# Tuning a nanobody against a RelE/StbE toxin

The starting design is a 124-residue nanobody modelled against a bacterial mRNA interferase of the RelE/StbE family, the toxin of a type II toxin-antitoxin system. All structures and binding outcomes here are computed predictions, not measurements.

Target sequence: MARYTLDIKPSARKELERLSDKLLANLVSRIDGLVVSPRPSACKKLRGYKDLWRIRFGDHRIVYIIDDDHKTVSVTRIAHRRDVYEQ

Starting nanobody: EVQLLESGGGEVQPGGSLRLSCAASGFTVSDYIMSWYRQAPGKQREWVSTIFRSGLTFYAESVKGRFTISRDNAKNTLYLQMSSLRAEDTAVYYCAKAKGRDGDYLRDSEYDYWGQGTLVTVKP

Modelled complex:
Amino acid sequence: MARYTLDIKPSARKELERLSDKLLANLVSRIDGLVVSPRPSACKKLRGYKDLWRIRFGDHRIVYIIDDDHKTVSVTRIAHRRDVYEQ
Amino acid sequence: EVQLLESGGGEVQPGGSLRLSCAASGFTVSDYIMSWYRQAPGKQREWVSTIFRSGLTFYAESVKGRFTISRDNAKNTLYLQMSSLRAEDTAVYYCAKAKGRDGDYLRDSEYDYWGQGTLVTVKP
């Protein structure tokens, strides 16, 4: 089974660590799955960006970059819709 | 057959360090969510730390900054490096293998195999 390498940017790591235990468990499970399947059925390529993708869970978005040549998934943001517009 | 064998427990002074090991057989450690739990006398077993397939790690608030979960995939072994130990860390420590490759890692029911435990005693 070919696996991608996971890179979680510091800002995304901080966003994860602020979440409640239940929500964290669900989001981490989806992030962890990206190393096996970087384009799960729930993913969406973001228009206007090269290789930028997102998966949705409730009011949260996991935003990530896929590099197929180096087999790397880089998680750049864990965004809550309400929290994002305040920044 | 899946087996988990903890070792490395012992008696230590406050502020001391220990490294616990959990030798696994019958499965590949890096393919599953793996956790450490602990149980102090007369208390319920509590979650300590988890490492995911990807290598992501998480810790209970009570041990954050003092404990480090890791694994050695070549030896198929899970570790818990404990430092700055306190009397309240005294417990039997268990490693646990999750049933599936995902799930709610904080729930005991998500784990199908547990080691026998190794006792850590931090002197008062």

Numbering runs sequentially along each chain, without an antibody scheme. The nanobody sits on a largely helical surface, with CDR2 at the centre. Its Phe52, Arg53 and Ser54 gather around target Asp32, Leu56 rests on target Ile8, and Phe58 covers target Leu24 and Val28. The Thr57 backbone hydrogen-bonds to target Arg13. In CDR1, Ser30 and Asp31 engage target Arg3, while in CDR3, Tyr105 and Leu106 lie against target Ala25 and Asp21, respectively. All mutations are in the nanobody.

## Trial 1: Arg53→Lys and Arg101→Val

This pair is predicted to impair binding, so the starting nanobody remains the working design. Arg53 forms a salt bridge with target Asp32, while Arg101 sits near the like-charged target Arg3. The variant cannot be placed reliably, leaving the cause unclear.

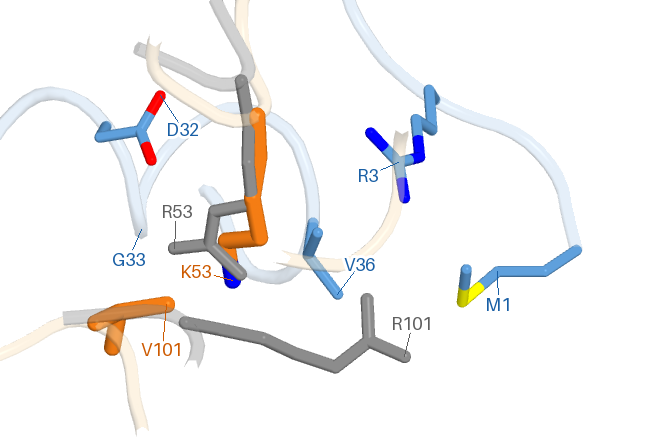
Arg53→Lys and Arg101→Val near target Arg3 and Asp32, with old side chains gray, new ones orange and target residues blue. Each close-up shows one of several predicted models, with close polar atoms joined by dashes; the text follows the consensus of the predictions, so the two can differ.

## Trial 2: Gly103→Ile and Asp104→Asn

With these mutations the design ranks higher, and both are carried forward. Asn104 settles against target Ala25, which aspartate only grazed, while Ile103 makes little contact. Binder Arg101 gains a backbone hydrogen bond to target Ser29. The loop may be better seated, though neither mutation can be credited alone.

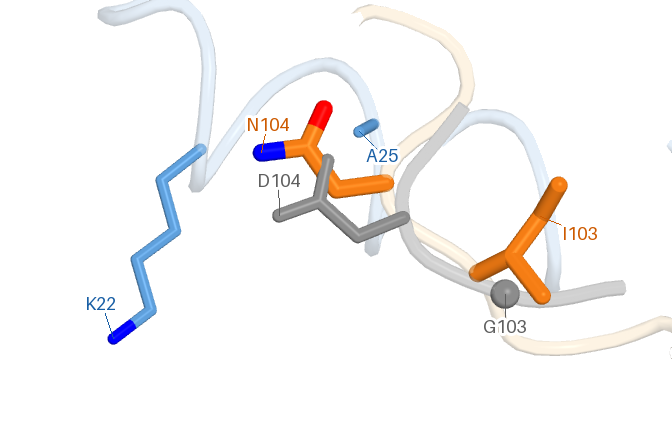
Gly103→Ile and Asp104→Asn beside target Lys22 and Ala25.

## Trial 3: Tyr105→Phe

Tyr105→Phe is predicted to improve binding and joins the working design. The ring keeps its contact with target Ala25 and adds target Leu24. Shedding the hydroxyl probably suits this nonpolar stretch of helix.

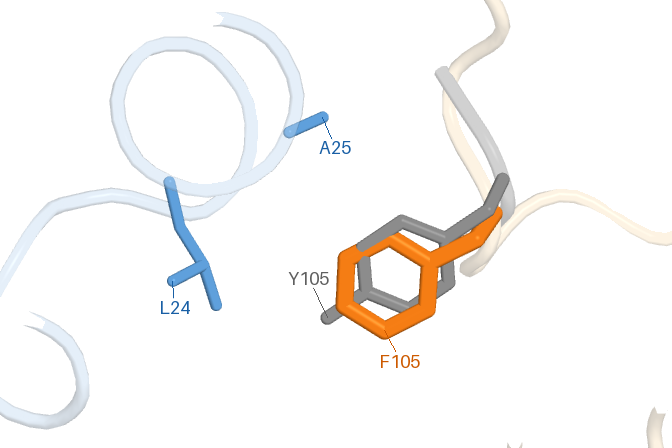
Tyr105→Phe beside target Leu24 and Ala25.

## Trial 4: Thr57→Val and Phe105→Tyr

Predicted affinity is lower with this pair, which is dropped. Val57 preserves the backbone hydrogen bond to target Arg13, but Tyr105 gives up target Leu24. The bond to target Ser29 also moves from binder Arg101 to Ile103. Trial 3 suggests that the returning tyrosine contributes to the decline.

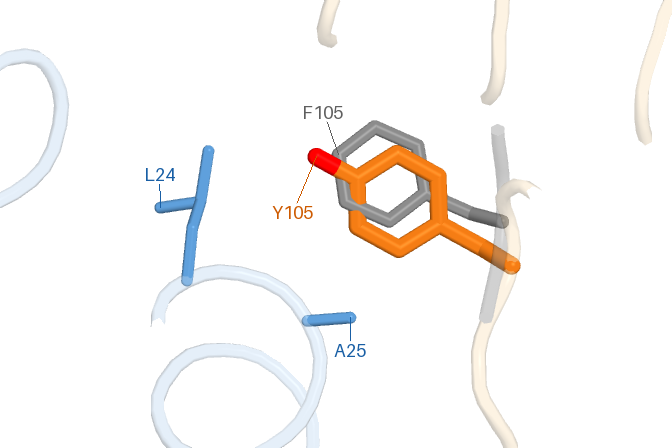
Phe105→Tyr with target Leu24 and Ala25.

## Trial 5: Leu106→Phe

The Leu106→Phe variant outperforms the working design in silico and replaces it. Leucine lies against target Asp21, whereas phenylalanine also reaches target Leu24. The larger ring plausibly helps its neighbour Phe105 shield that hydrophobic side chain from water.

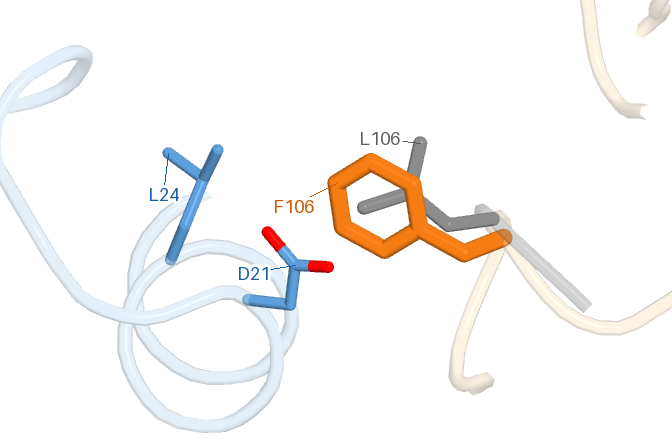
Leu106→Phe beside target Asp21 and Leu24.

## Trial 6: Ser30→Met, Ser54→Lys and Leu56→Glu

This combination ranks far lower and is discarded. No dependable arrangement of the complex emerges. In the working design, Ser54 fits among target Leu6, Asp32 and Val35, and Leu56 meets target Ile8. Long, charged side chains may suit these sites poorly, although Met30 could also matter.

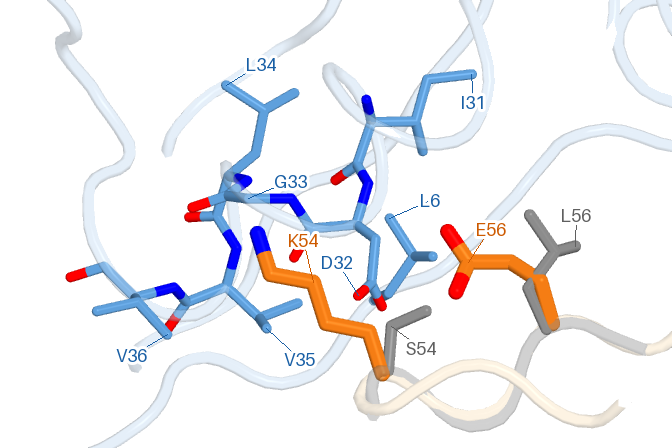
Ser54→Lys and Leu56→Glu, overlaid on the earlier design's pose, near target Leu6, Asp32 and Val35.

## Trial 7: Ser30→Glu, Arg53→Ile and Phe106→Arg

These mutations are expected to give a weaker binder and are not kept. Glu30 gains a salt bridge to target Arg3, as does Arg106 to target Asp21. However, position 53 loses its bridge to target Asp32, and position 106 leaves target Leu24. Binder Arg101 and Asp102 also lose their links to target Ser29 and Arg30. The new charge pairs apparently fail to repay these losses.

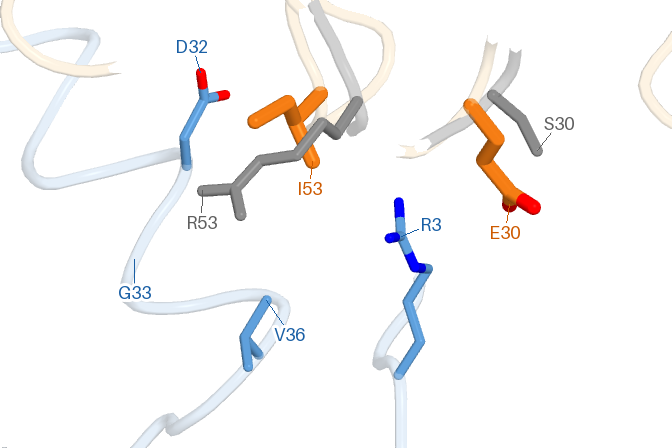
Arg53→Ile and Ser30→Glu near target Arg3 and Asp32.

## Trial 8: Ser54→Gly and Phe58→Tyr

Predicted affinity is much lower for this pair, so the working design stands. Gly54 keeps the backbone hydrogen bond to target Asp32 but loses serine's side-chain bond and packing. Tyr58 still covers target Leu24 and Val28, yet binder Thr57 and Phe106 disengage from target Arg13 and Leu24, respectively. Either mutation could be responsible.

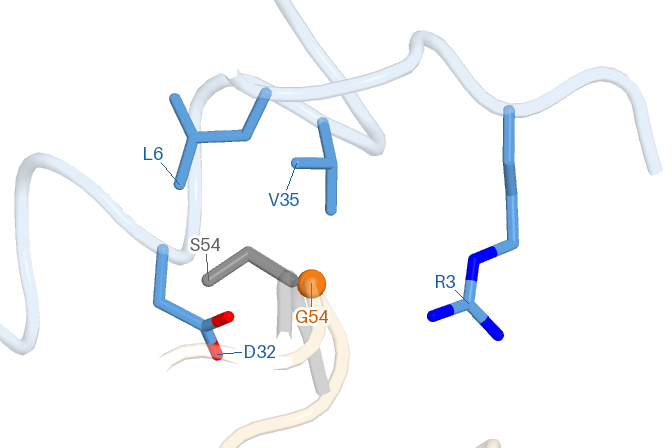
Ser54→Gly among target Leu6, Asp32 and Val35.

## Trial 9: Tyr32→Asn, Asn104→Asp and Phe106→Leu

This variant underperforms in silico and is set aside. Binder position 32 has no consistent target contact in either form, and Asp104 sits more closely against target Ala25 than asparagine now does. Leu106 loses target Leu24, a likely cost given trial 5.

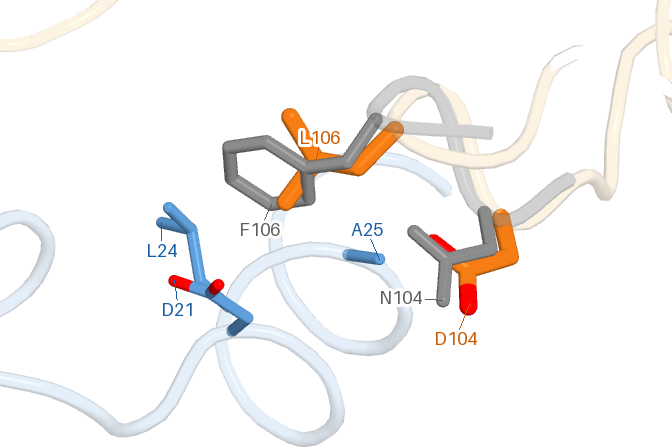
Phe106→Leu and Asn104→Asp near target Asp21, Leu24 and Ala25.

## Trial 10: Ser30→Gly and Asp31→Phe

The pair leaves predicted affinity about the same and is not adopted. Gly30 retains the backbone hydrogen bond to target Arg3, while Phe31 trades a salt bridge for packing against that arginine. Binder Lys64 gains a salt bridge to target Glu17. These changes may roughly cancel.

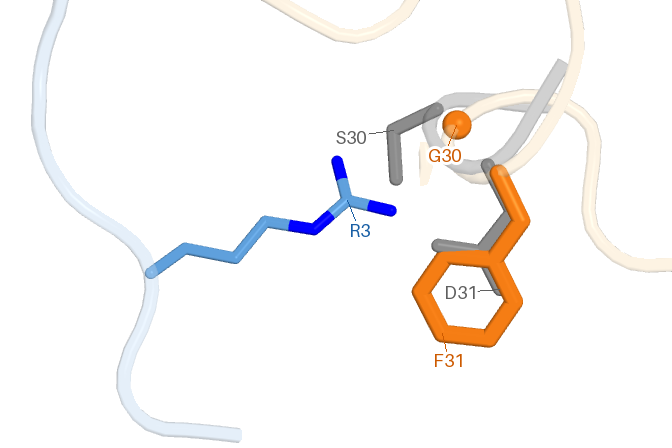
Asp31→Phe and Ser30→Gly beside target Arg3.

## Trial 11: Phe52→Val

Phe52→Val is predicted to impair binding, so phenylalanine stays. Valine still touches target Val28 and Asp32, and binder Phe105 even gains contact with Val28. The contacts alone do not explain the result, but the smaller side chain may fill the space less well.

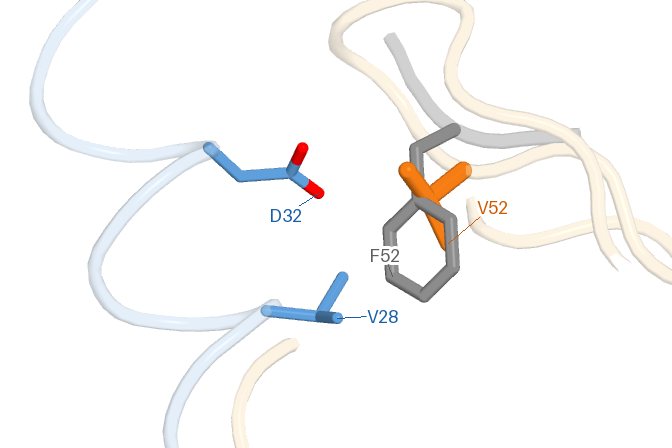
Phe52→Val against target Val28 and Asp32.

## Trial 12: Leu56→Phe

With Leu56→Phe the design ranks far lower, and leucine is retained. Leucine rests on target Ile8, whereas the variant has no trustworthy placement. A bulky, rigid ring may not fit here, despite being hydrophobic too.

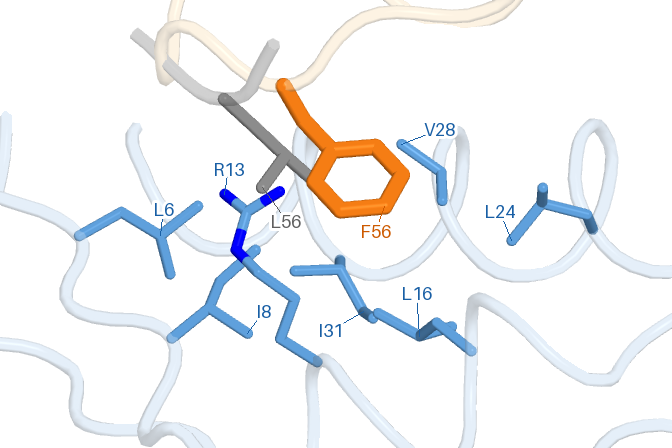
Leu56→Phe among target Leu6, Ile8, Leu16, Val28 and Ile31.

## Trial 13: Ser30→Phe, Tyr32→Asn and Arg101→Ser

This variant is expected to be a stronger binder and becomes the working design. Phe30 keeps the backbone hydrogen bond to target Arg3 and adds packing, as aromatic rings often do against arginine. Asn32 makes no lasting contact, and Ser101 preserves the backbone bond to target Ser29. Elsewhere, binder Ile103 also bonds to Ser29, Phe58 meets target Arg13, and Asn104 closes on target Ala25. The gain belongs to the set as a whole.

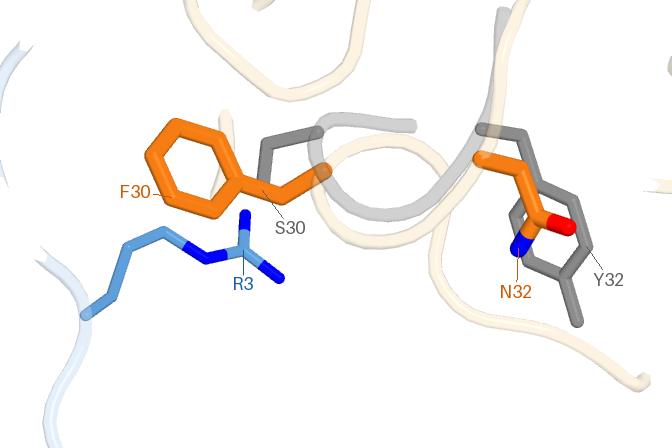
Ser30→Phe and Tyr32→Asn with target Arg3.

## Trial 14: Leu56→Trp, Phe58→Ile and Phe106→Lys

Together these are predicted to impair binding severely, and none is kept. Leu56 now rests on target Leu6, and tryptophan adds target Ile8, Leu16, Val28 and Ile31. Lys106 forms a salt bridge with target Asp21. However, binder positions 58, 105 and 106 all lose target Leu24, and positions 57 and 58 lose target Arg13. Local gains seem to come at the expense of the wider fit.

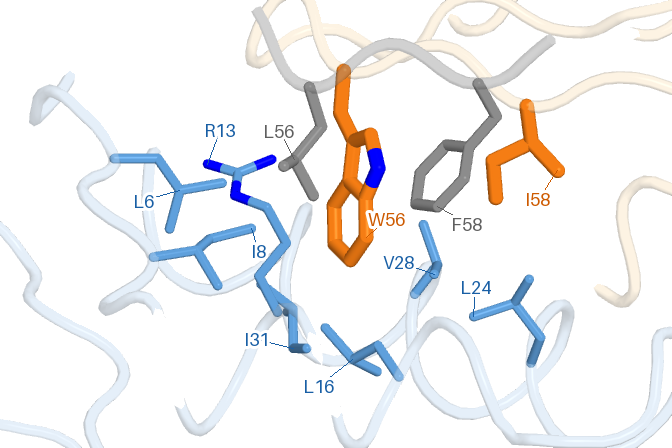
Leu56→Trp and Phe58→Ile among target Leu6, Ile8, Arg13, Leu24 and Val28.

## Trial 15: Phe52→Leu

Phe52→Leu underperforms by a wide margin in silico and is dropped. Leucine still meets target Val28 and Asp32. Despite some added CDR3 packing, binder Thr57 and Phe58 lose target Arg13, and Phe105 loses target Leu24. Together with trial 11, this suggests that the flat ring provides a fit that branched side chains do not reproduce.

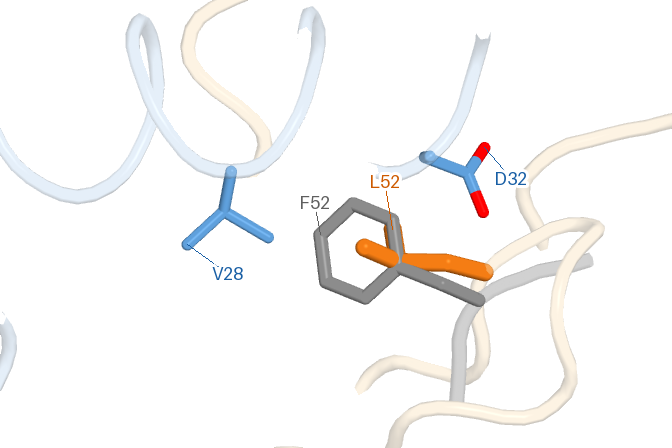
Phe52→Leu against target Val28 and Asp32.

## Trial 16: Ile103→Gln

Ile103→Gln ranks lower, so isoleucine stays. Glutamine loses the backbone hydrogen bond to target Ser29 and only brushes target Ala25. Binder Asp102 loses its salt bridge to target Arg30, and Phe105 leaves target Leu24. Isoleucine, which branches close to the backbone, may help hold the loop in shape.

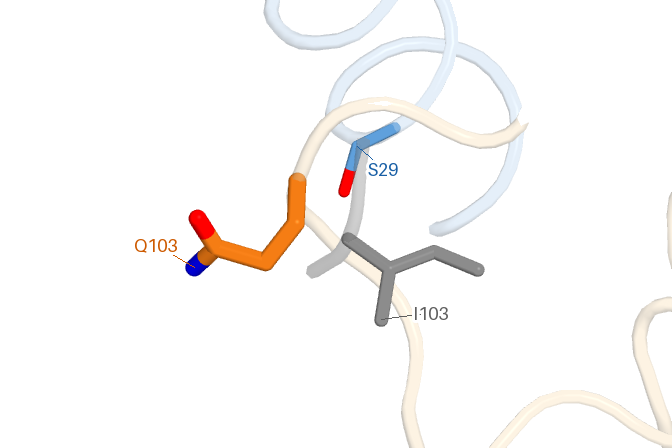
Ile103→Gln near target Ser29.

## The resulting design

The best design is that of trial 13, with far higher predicted affinity than the start and a confidently modelled interface. It carries Ser30→Phe, Tyr32→Asn, Arg101→Ser, Gly103→Ile, Asp104→Asn, Tyr105→Phe and Leu106→Phe.

Final nanobody: EVQLLESGGGEVQPGGSLRLSCAASGFTVFDNIMSWYRQAPGKQREWVSTIFRSGLTFYAESVKGRFTISRDNAKNTLYLQMSSLRAEDTAVYYCAKAKGSDINFFRDSEYDYWGQGTLVTVKP

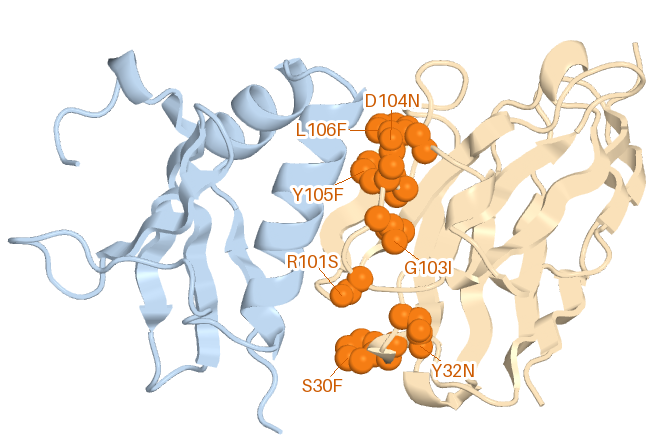
The final complex, with the target pale blue, the binder pale orange and side chains that differ from the start as orange spheres.

## What this target wants from a binder

The predictions favor preserving CDR2: an aromatic Phe52 against target Val28, Arg53 and a small, hydrogen-bonding Ser54 at target Asp32, a medium-sized hydrophobic Leu56 beside the target strand, and Phe58 over target Leu24. Of these, only positions 52 and 56 are tested individually.

In CDR3, they favor phenylalanines at 105 and 106, both reaching target Leu24, and isoleucine at 103 near target Ser29. CDR1 appears more tolerant, meeting target Arg3 with either an acidic or an aromatic side chain.

The predictions argue against smaller aliphatic residues at binder position 52, bulky rings at 56 and, less certainly, charges at 54 and 56. They also disfavor variants that give up packing on target Leu24, even when new salt bridges appear in exchange.